Mutating a minibinder against an ester cyclase

The target was an ester cyclase from Actinomycetes, or possibly one domain of it, with this sequence: MPQESELKTRVRQVWHAVWDDGDVDALDSLLADDFERTAHGSTHPLSAAEFKDAVRTTREAFPDLTTTVEDLIEQDGHLAIYWSSTGTHRNEFFGVPATNRQVNTYGSNFCTFTDGRLSKERVTWDPRQLLTALGITSLGDD

The starting design was a helical minibinder of 73 residues: SLSLSEKGKKVMKKMTEEQWKELKKNGLQGIDENLTYEDIKNGKISDKTAKDLYVIAQLAKQNYGSYFADLFD

Backbone model:
């Protein structure tokens, strides 16, 4: 494996602990006190606590969830993460009973570090595979 | 308690036009939809559509923050 910066190594380790192992408190070593997570250009941020709950809820429904950090690009206190994820819908998710369908998703996170801590994370990901697995492919065609 | 479709209709009746626009922008990307805010507001949606929108609204709350939280009390 090529030599990576200490920051990239930390991010890979924390990412794995959180998403693959469900150790959401591993985020505490990485996050700034004022951490905000937003998705798809939203101005309505998720706090660290809300993000931890999101991870727990997702892993309860998809207990075999596995993520892969496909690429990491770092410049001037910013880190871009390109990732993929797989999981099987084995338990109830938002009231939808297990479908046993596999979900494969891709996304990217644009991260800003302040004083060595992650202060802002902007996420773009493709919800279509998840929605399809839940039986949602179109709306209003009834 | 309420069925999933009944929960969906309840949430959709509470939804403001600004929340609907935000849901369309950030929660419905990649989904073909043929719904107006008037359909949502007036409950002129099928049981299946109501159920599906309830799931999408919950996903939006989980991924985009508490902006949608008041729809679920």
């Amino acid at each position: 494996m090529p030599q990576e910066s200490e920051l990239k190594t930390r991010v890979r380790q924390v990412w794995h602990a959180v998403w693959d192992d469900g150790d959401v408190d591993a985020l505490d070593s990485l996050l700034a006190d004022d951490f905000e997570r937003t998705a798809h250009g939203s101005t309505h941020p998720l706090s660290a606590a809300e993000f931890k709950d999101a991870v727990r809820t997702t892993r309860e429904a998809f207990p075999d969830l596995t993520t892969t950090v496909e690429d990491l690009i770092e410049q001037d206190g910013h880190l871009a993460i390109y990732w993929s994820s797989t999981g099987t819908h084995r338990n109830e998710f938002f009231g939808v009973p297990a479908t046993n369908r596999q979900v494969n998703t891709y996304g990217s996170n644009f991260c800003t570090f302040t004083d060595g801590r992650l202060s802002k994370e902007r996420v773009t990901w493709d919800p279509r595979q998840l929605l399809t697995a839940l039986g949602i492919t179109s709306l209003g065609d009834d | 308690s309420l069925s999933l479709s009944e929960k969906g209709k309840k949430v959709m009746k509470k939804m403001t036009e600004e929340q609907w626009k935000e849901l369309k922008k950030n929660g419905l990307q990649g989904i073909d939809e043929n719904l107006t805010y008037e359909d949502i507001k007036n409950g002129k949606i099928s049981d299946k559509t109501a159920k599906d929108l309830y799931v999408i609204a919950q996903l939006a709350k989980q991924n985009y923050g508490s902006y949608f939280a008041d729809l679920f009390d």

The site on the target included a loop around His40, a hydrophobic region with Phe94, Trp125 and Leu130, and the tail running from Gly135 to Asp142. However believable they may seem, the structures and binding effects described here were all computed, and none was measured. Each design was made from the best one so far, called the parent, and compared with it.

The first mutation was Leu53→Met, in the binder's fourth helix, where the leucine rested against the target's Leu139. The design came out behind in the prediction and was set aside. Methionine still reached Leu139, but the binder's loop around Ile31 rearranged its contacts, so the branched leucine may have helped hold that loop in place.

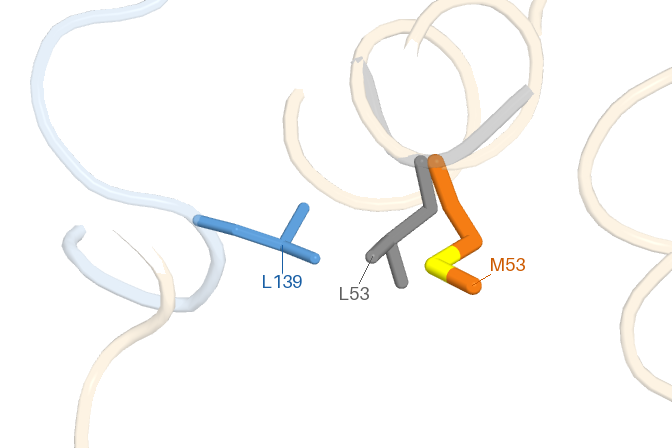
Leu53→Met beside target Leu139, with the old side chain in gray, the new one in orange and the target in blue. Each close-up shows one of several predicted models, with close polar atoms joined by dashes; a bond that most other predictions lack is treated as absent in the text.

Ile31→Phe changed a binder loop residue that lay against the target's Leu131, Thr137, Ser138 and Leu139. It was predicted to be harmless, but without a gain the parent stayed. The ring kept those neighbors and added Ile136, while the binder's Val55 and Gln58 each lost a contact, perhaps offsetting any benefit.

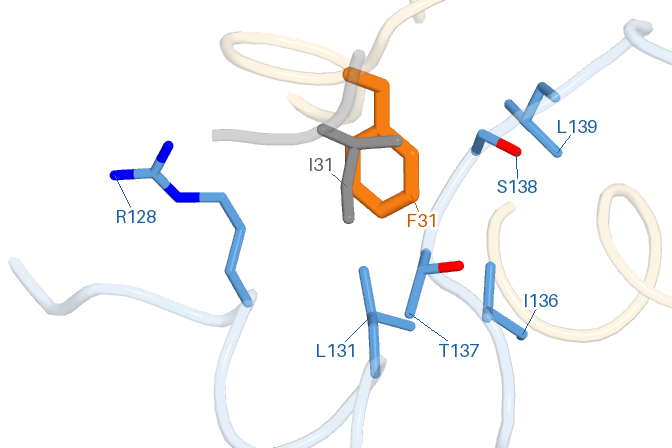
Ile31→Phe with target Leu131 and Ile136 through Leu139.

Val55→Thr altered the binder's fourth helix, where valine touched the target's Val96 and Ile136. This was a much poorer predicted binder. Threonine kept both contacts and even hydrogen-bonded to the backbone of target Phe94, though the binder's Asp32 lost its backbone bond to the tail. Burying a hydroxyl among greasy side chains probably cost more than the new bond repaid.

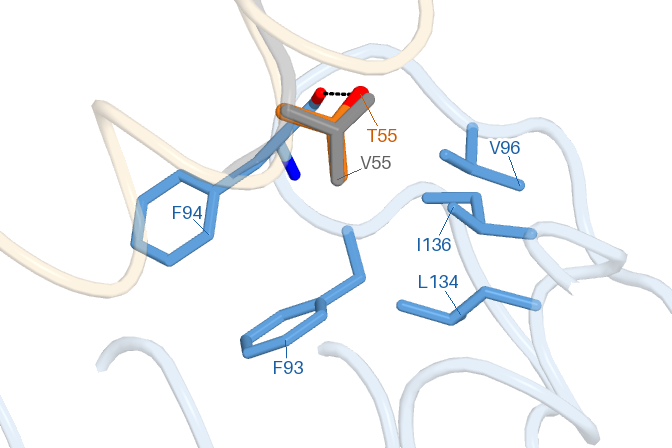
Val55→Thr among target Phe94, Val96 and Ile136.

Ser46→Ala replaced a binder loop serine that hydrogen-bonded to the target's Asp142. The mutation was expected to hurt badly. Alanine made no lasting contact with the target, and the binder's Leu28 and Ile31 lost some packing, suggesting that the hydroxyl helped position the target's tail.

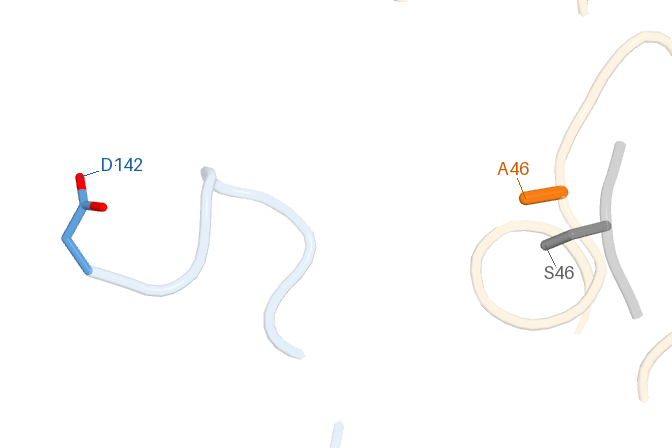
Ser46→Ala near target Asp142.

With Leu59→Ala, the change fell on a fourth-helix leucine that sat against the target's Phe94 and Leu130. The design came out far behind in the prediction. It could not be placed reliably on the target, so there were no new contacts to read, but a methyl group was presumably too small to fill this hydrophobic space.

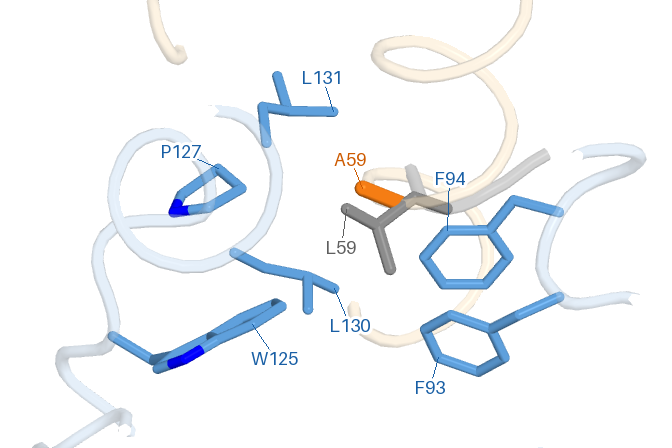
Leu59→Ala with target Phe94, Trp125 and Leu130.

Leu35→Thr changed a binder loop residue that touched the target's Gly140. It was predicted to be harmful. Threonine only grazed target Leu139, and the binder's contacts from Leu28 to Ile31 shifted. A short, polar side chain may have supported the tail less well.

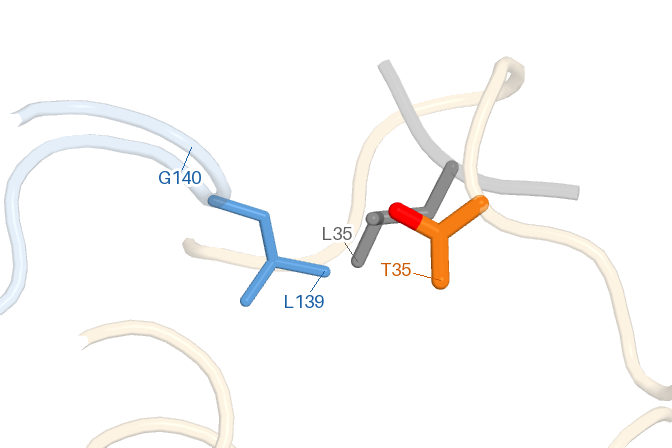
Leu35→Thr beside target Leu139 and Gly140.

Leu35→Met replaced the same leucine, again starting from its contact with target Gly140. This design came out level with the parent in the prediction and was not kept. Methionine leaned on target Leu139, although several nearby loop contacts disappeared. Together, the two substitutions suggested that the position preferred a fairly long, nonpolar side chain.

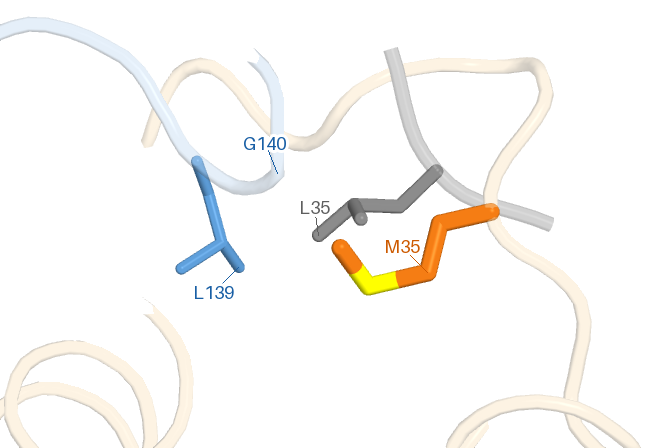
Leu35→Met beside target Leu139 and Gly140.

Gln58→Asp involved a fourth-helix glutamine that lay against the target's Phe94 and hydrogen-bonded to its backbone. The mutation was predicted to be very harmful, and no dependable binding arrangement emerged. Aspartate is shorter, charged and unable to donate a side-chain hydrogen bond, so it was probably a poor partner for that ring and its backbone.

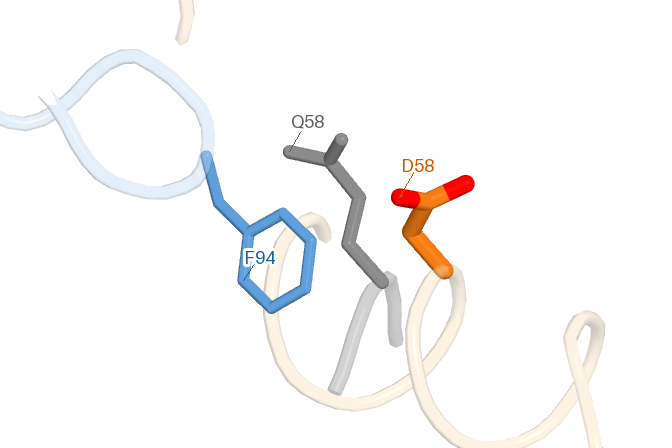
Gln58→Asp near target Phe94, with the variant laid onto the parent's pose.

Asn63→Gln lengthened a fourth-helix side chain that touched the target's Trp125. The design was a better predicted binder and became the parent. Glutamine kept the packing and added a hydrogen bond to Trp125, while the binder's Val55 traded target Val96 for Phe94. The extra methylene likely brought the amide within comfortable bonding distance of the tryptophan.

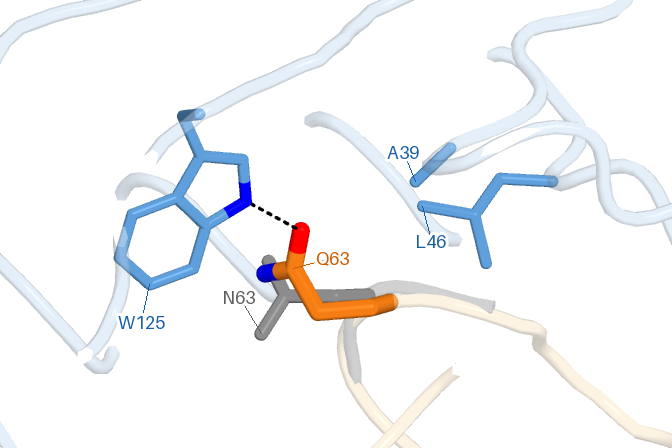
Asn63→Gln with target Ala39, Leu46 and Trp125.

On that parent, Ser46→Gly changed the binder serine that both touched and hydrogen-bonded to target Asp142. It was expected to hurt greatly, and the binder's placement became uncertain. Like alanine, glycine lacked the hydroxyl, and it may also have made the loop too flexible.

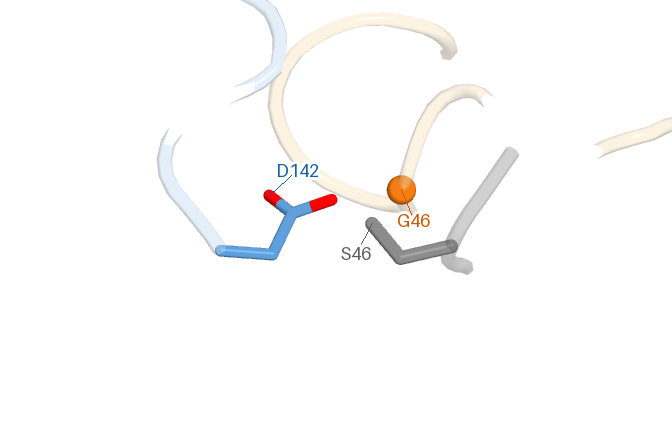
Ser46→Gly near target Asp142, with the variant laid onto the parent's pose.

Asp52→Glu lengthened a fourth-helix side chain that met the target's Ile136 and Leu139. The design fell far behind in the prediction, with no trustworthy model of the complex. Since the charge was unchanged, the likely problem was fitting a longer side chain so close to the tail.

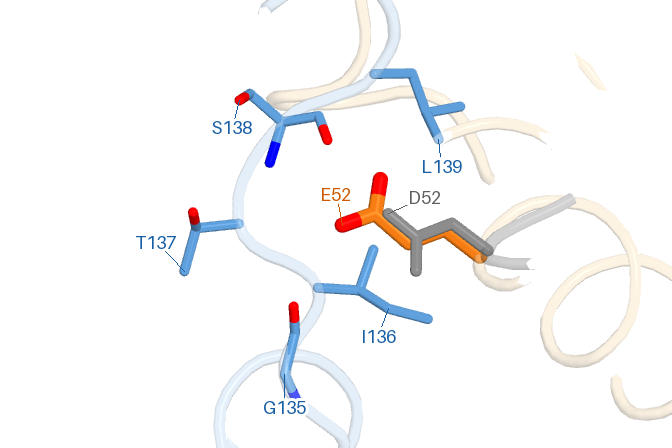
Asp52→Glu along target Gly135 through Leu139, with the variant laid onto the parent's pose.

Ile31→Phe was then tried on the Gln63 parent, whose isoleucine touched the target's Leu131, Ser138 and Leu139. Predicted binding was again about unchanged, and isoleucine stayed. This time the ring met only Leu139, and the binder's Asp32 and Asn34 lost their backbone bonds to that residue. The contacts did not explain why these losses cost so little.

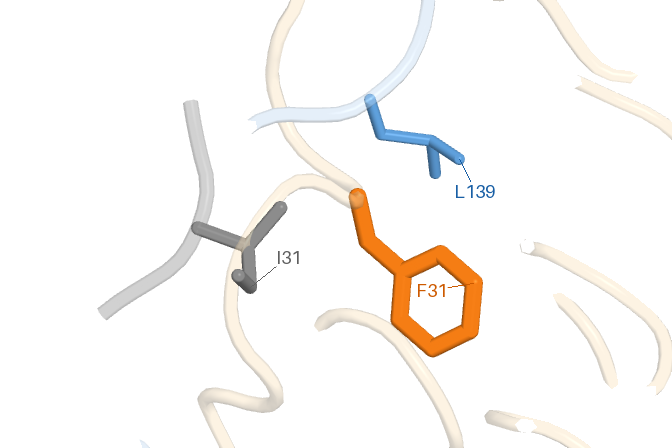
Ile31→Phe beside target Leu139, with the parent laid onto the new pose.

Glu33→Lys reversed the charge of a binder loop residue lying against the target's Leu139. It was expected neither to help nor to hurt, and was not adopted. Lysine scarcely reached Leu139, and the flanking backbone bonds to it were lost. The sign of the charge apparently mattered little here.

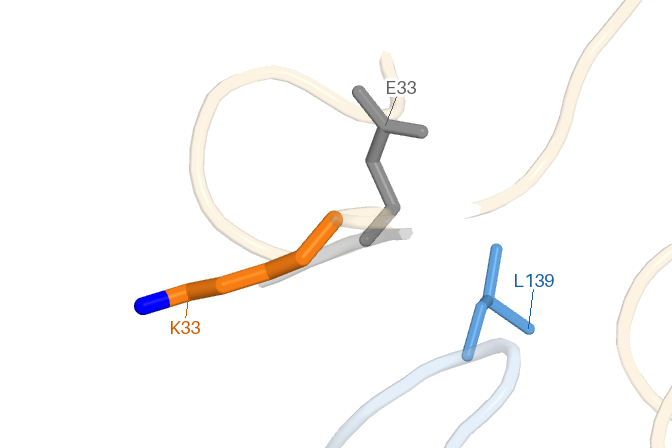
Glu33→Lys beside target Leu139.

Gln62→Met replaced a fourth-helix glutamine that touched the target's Ala54 and Phe94 and hydrogen-bonded to Thr58. The design tied with the parent in the prediction, so glutamine remained. Methionine kept the packing and added target Thr57, but gave up the bond. Nonpolar contact, along with shifts elsewhere, may have balanced that loss.

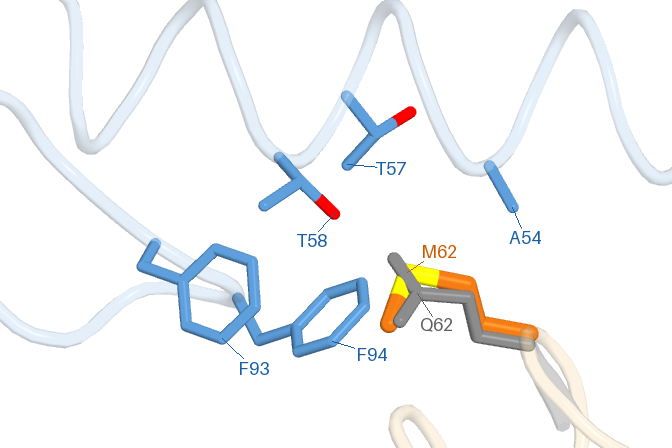
Gln62→Met among target Ala54, Thr57, Thr58 and Phe94.

Ile31→Tyr returned to the binder isoleucine next to target Leu131, Ser138 and Leu139. It was predicted to be harmless, and the parent stood. Tyrosine retained all those neighbors, with gains and losses elsewhere. As with phenylalanine, there seemed to be room for a ring but no reward for one.

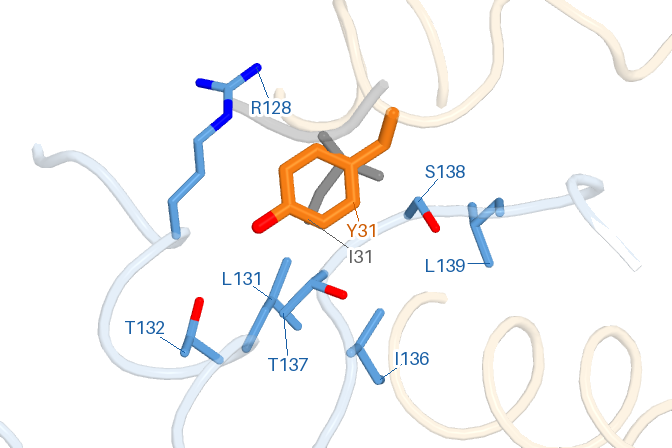
Ile31→Tyr with target Arg128, Leu131, Ser138 and Leu139.

Ser46→Tyr put an aromatic side chain in place of the binder serine bonded to target Asp142. The result was a far poorer predicted binder with no reliable position on the target. A hydroxyl alone was evidently not enough. Taken with alanine and glycine, this suggested that it had to sit on a small side chain, close to the backbone.

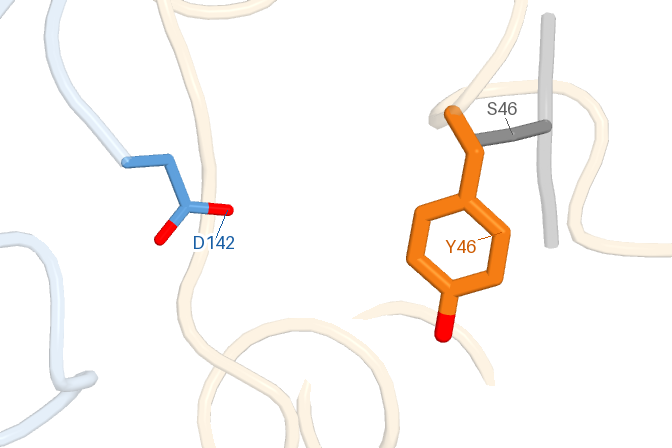
Ser46→Tyr near target Asp142.

Glu33→Val changed the binder glutamate resting on target Leu139. The design came out ahead in the prediction and became the parent. Valine itself only brushed Leu139. Elsewhere, the binder's Trp20 gained contact with target Leu139 and its Asn34 with Gly140, while its Leu35 and Asp52 each lost a tail contact. Lysine had also removed the negative charge without helping, so the benefit may have come from the branched valine shaping the loop.

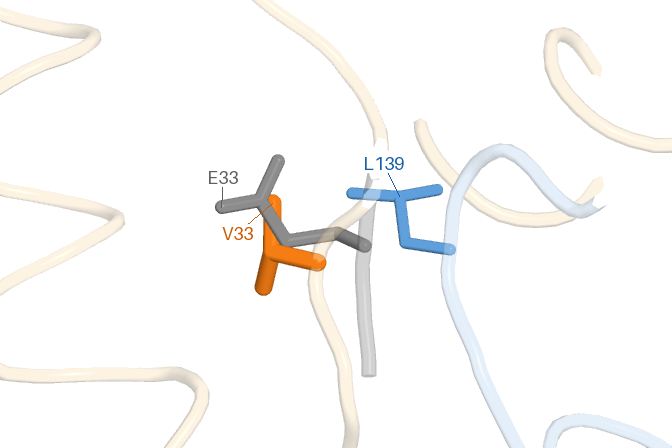
Glu33→Val beside target Leu139.

Asp32→Pro altered the neighboring binder residue, whose backbone hydrogen-bonded to that of target Leu139. It was predicted to be neutral and was not carried forward. Proline preserved the bond and added contact with target Ser138. Because proline has no backbone NH, the bond presumably used its carbonyl, which any residue could supply.

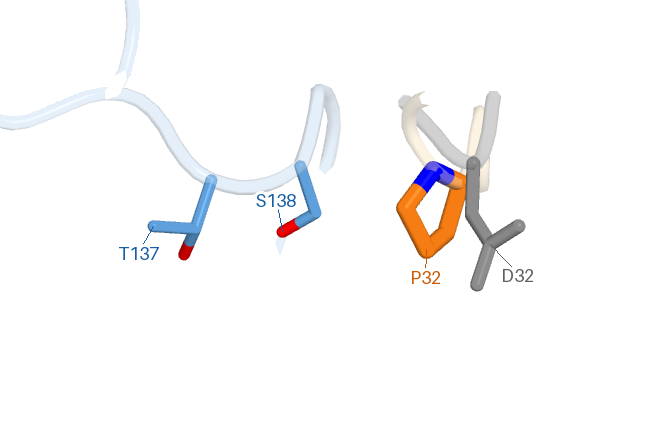
Asp32→Pro with target Thr137 and Ser138.

Tyr64→Arg replaced a fourth-helix tyrosine that lay on the target's Ala39 and Ser42 and hydrogen-bonded to His40. It was expected to hurt severely and was dropped. Arginine kept only the Ser42 contact, and the binder's Glu22 and Val55 lost contacts too. A flexible, charged chain probably could not reproduce the flat ring and its well-placed hydroxyl.

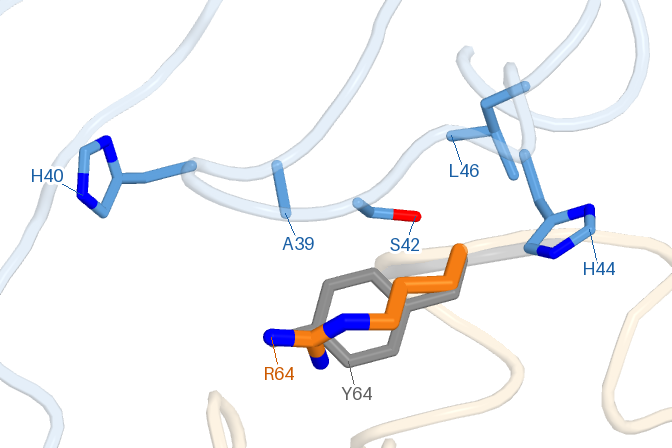
Tyr64→Arg among target Ala39, His40, Ser42 and His44.

The best design overall carried Glu33→Val/Asn63→Gln and was a better predicted binder than the start, with a confidently modelled interface. Its sequence was: SLSLSEKGKKVMKKMTEEQWKELKKNGLQGIDVNLTYEDIKNGKISDKTAKDLYVIAQLAKQQYGSYFADLFD

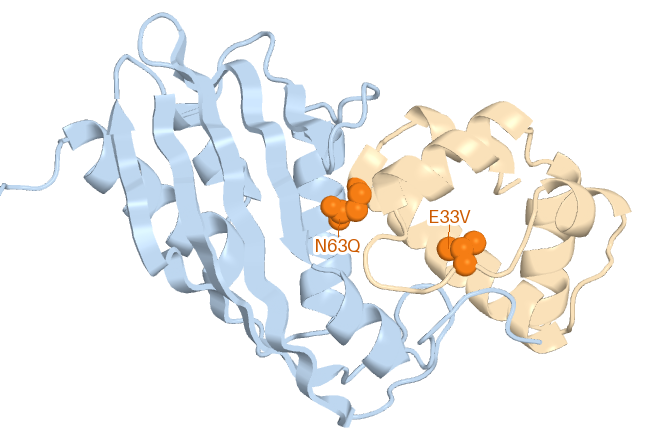
The final complex, with the target in pale blue, the binder in pale orange and the side chains from Glu33→Val/Asn63→Gln as orange spheres.

For this target, the predictions favored a binder whose fourth helix carried much of the interface. That meant nonpolar side chains of adequate size at Val55 and Leu59, facing the target's Phe94, Leu130 and Ile136. Around them, they favored the binder's Gln58 against target Phe94, a glutamine at 63 long enough to bond to target Trp125, Tyr64 against the target's His40 loop, and the short Asp52 beside target Ile136. Binder position 62 accepted either glutamine or methionine.

Along the target's tail, the predictions favored a binder loop wrapped around Leu139, with a bulky residue at binder position 31, valine at 33 and leucine or methionine at 35, backed by Leu53. They also favored serine at 46 over every alternative tried, although its bond to target Asp142 was not evident in the final model. The changes they argued against were polarity at 55 or 35, a smaller side chain at 59, a longer one at 52, methionine at 53, and charged replacements such as aspartate at 58 or arginine at 64.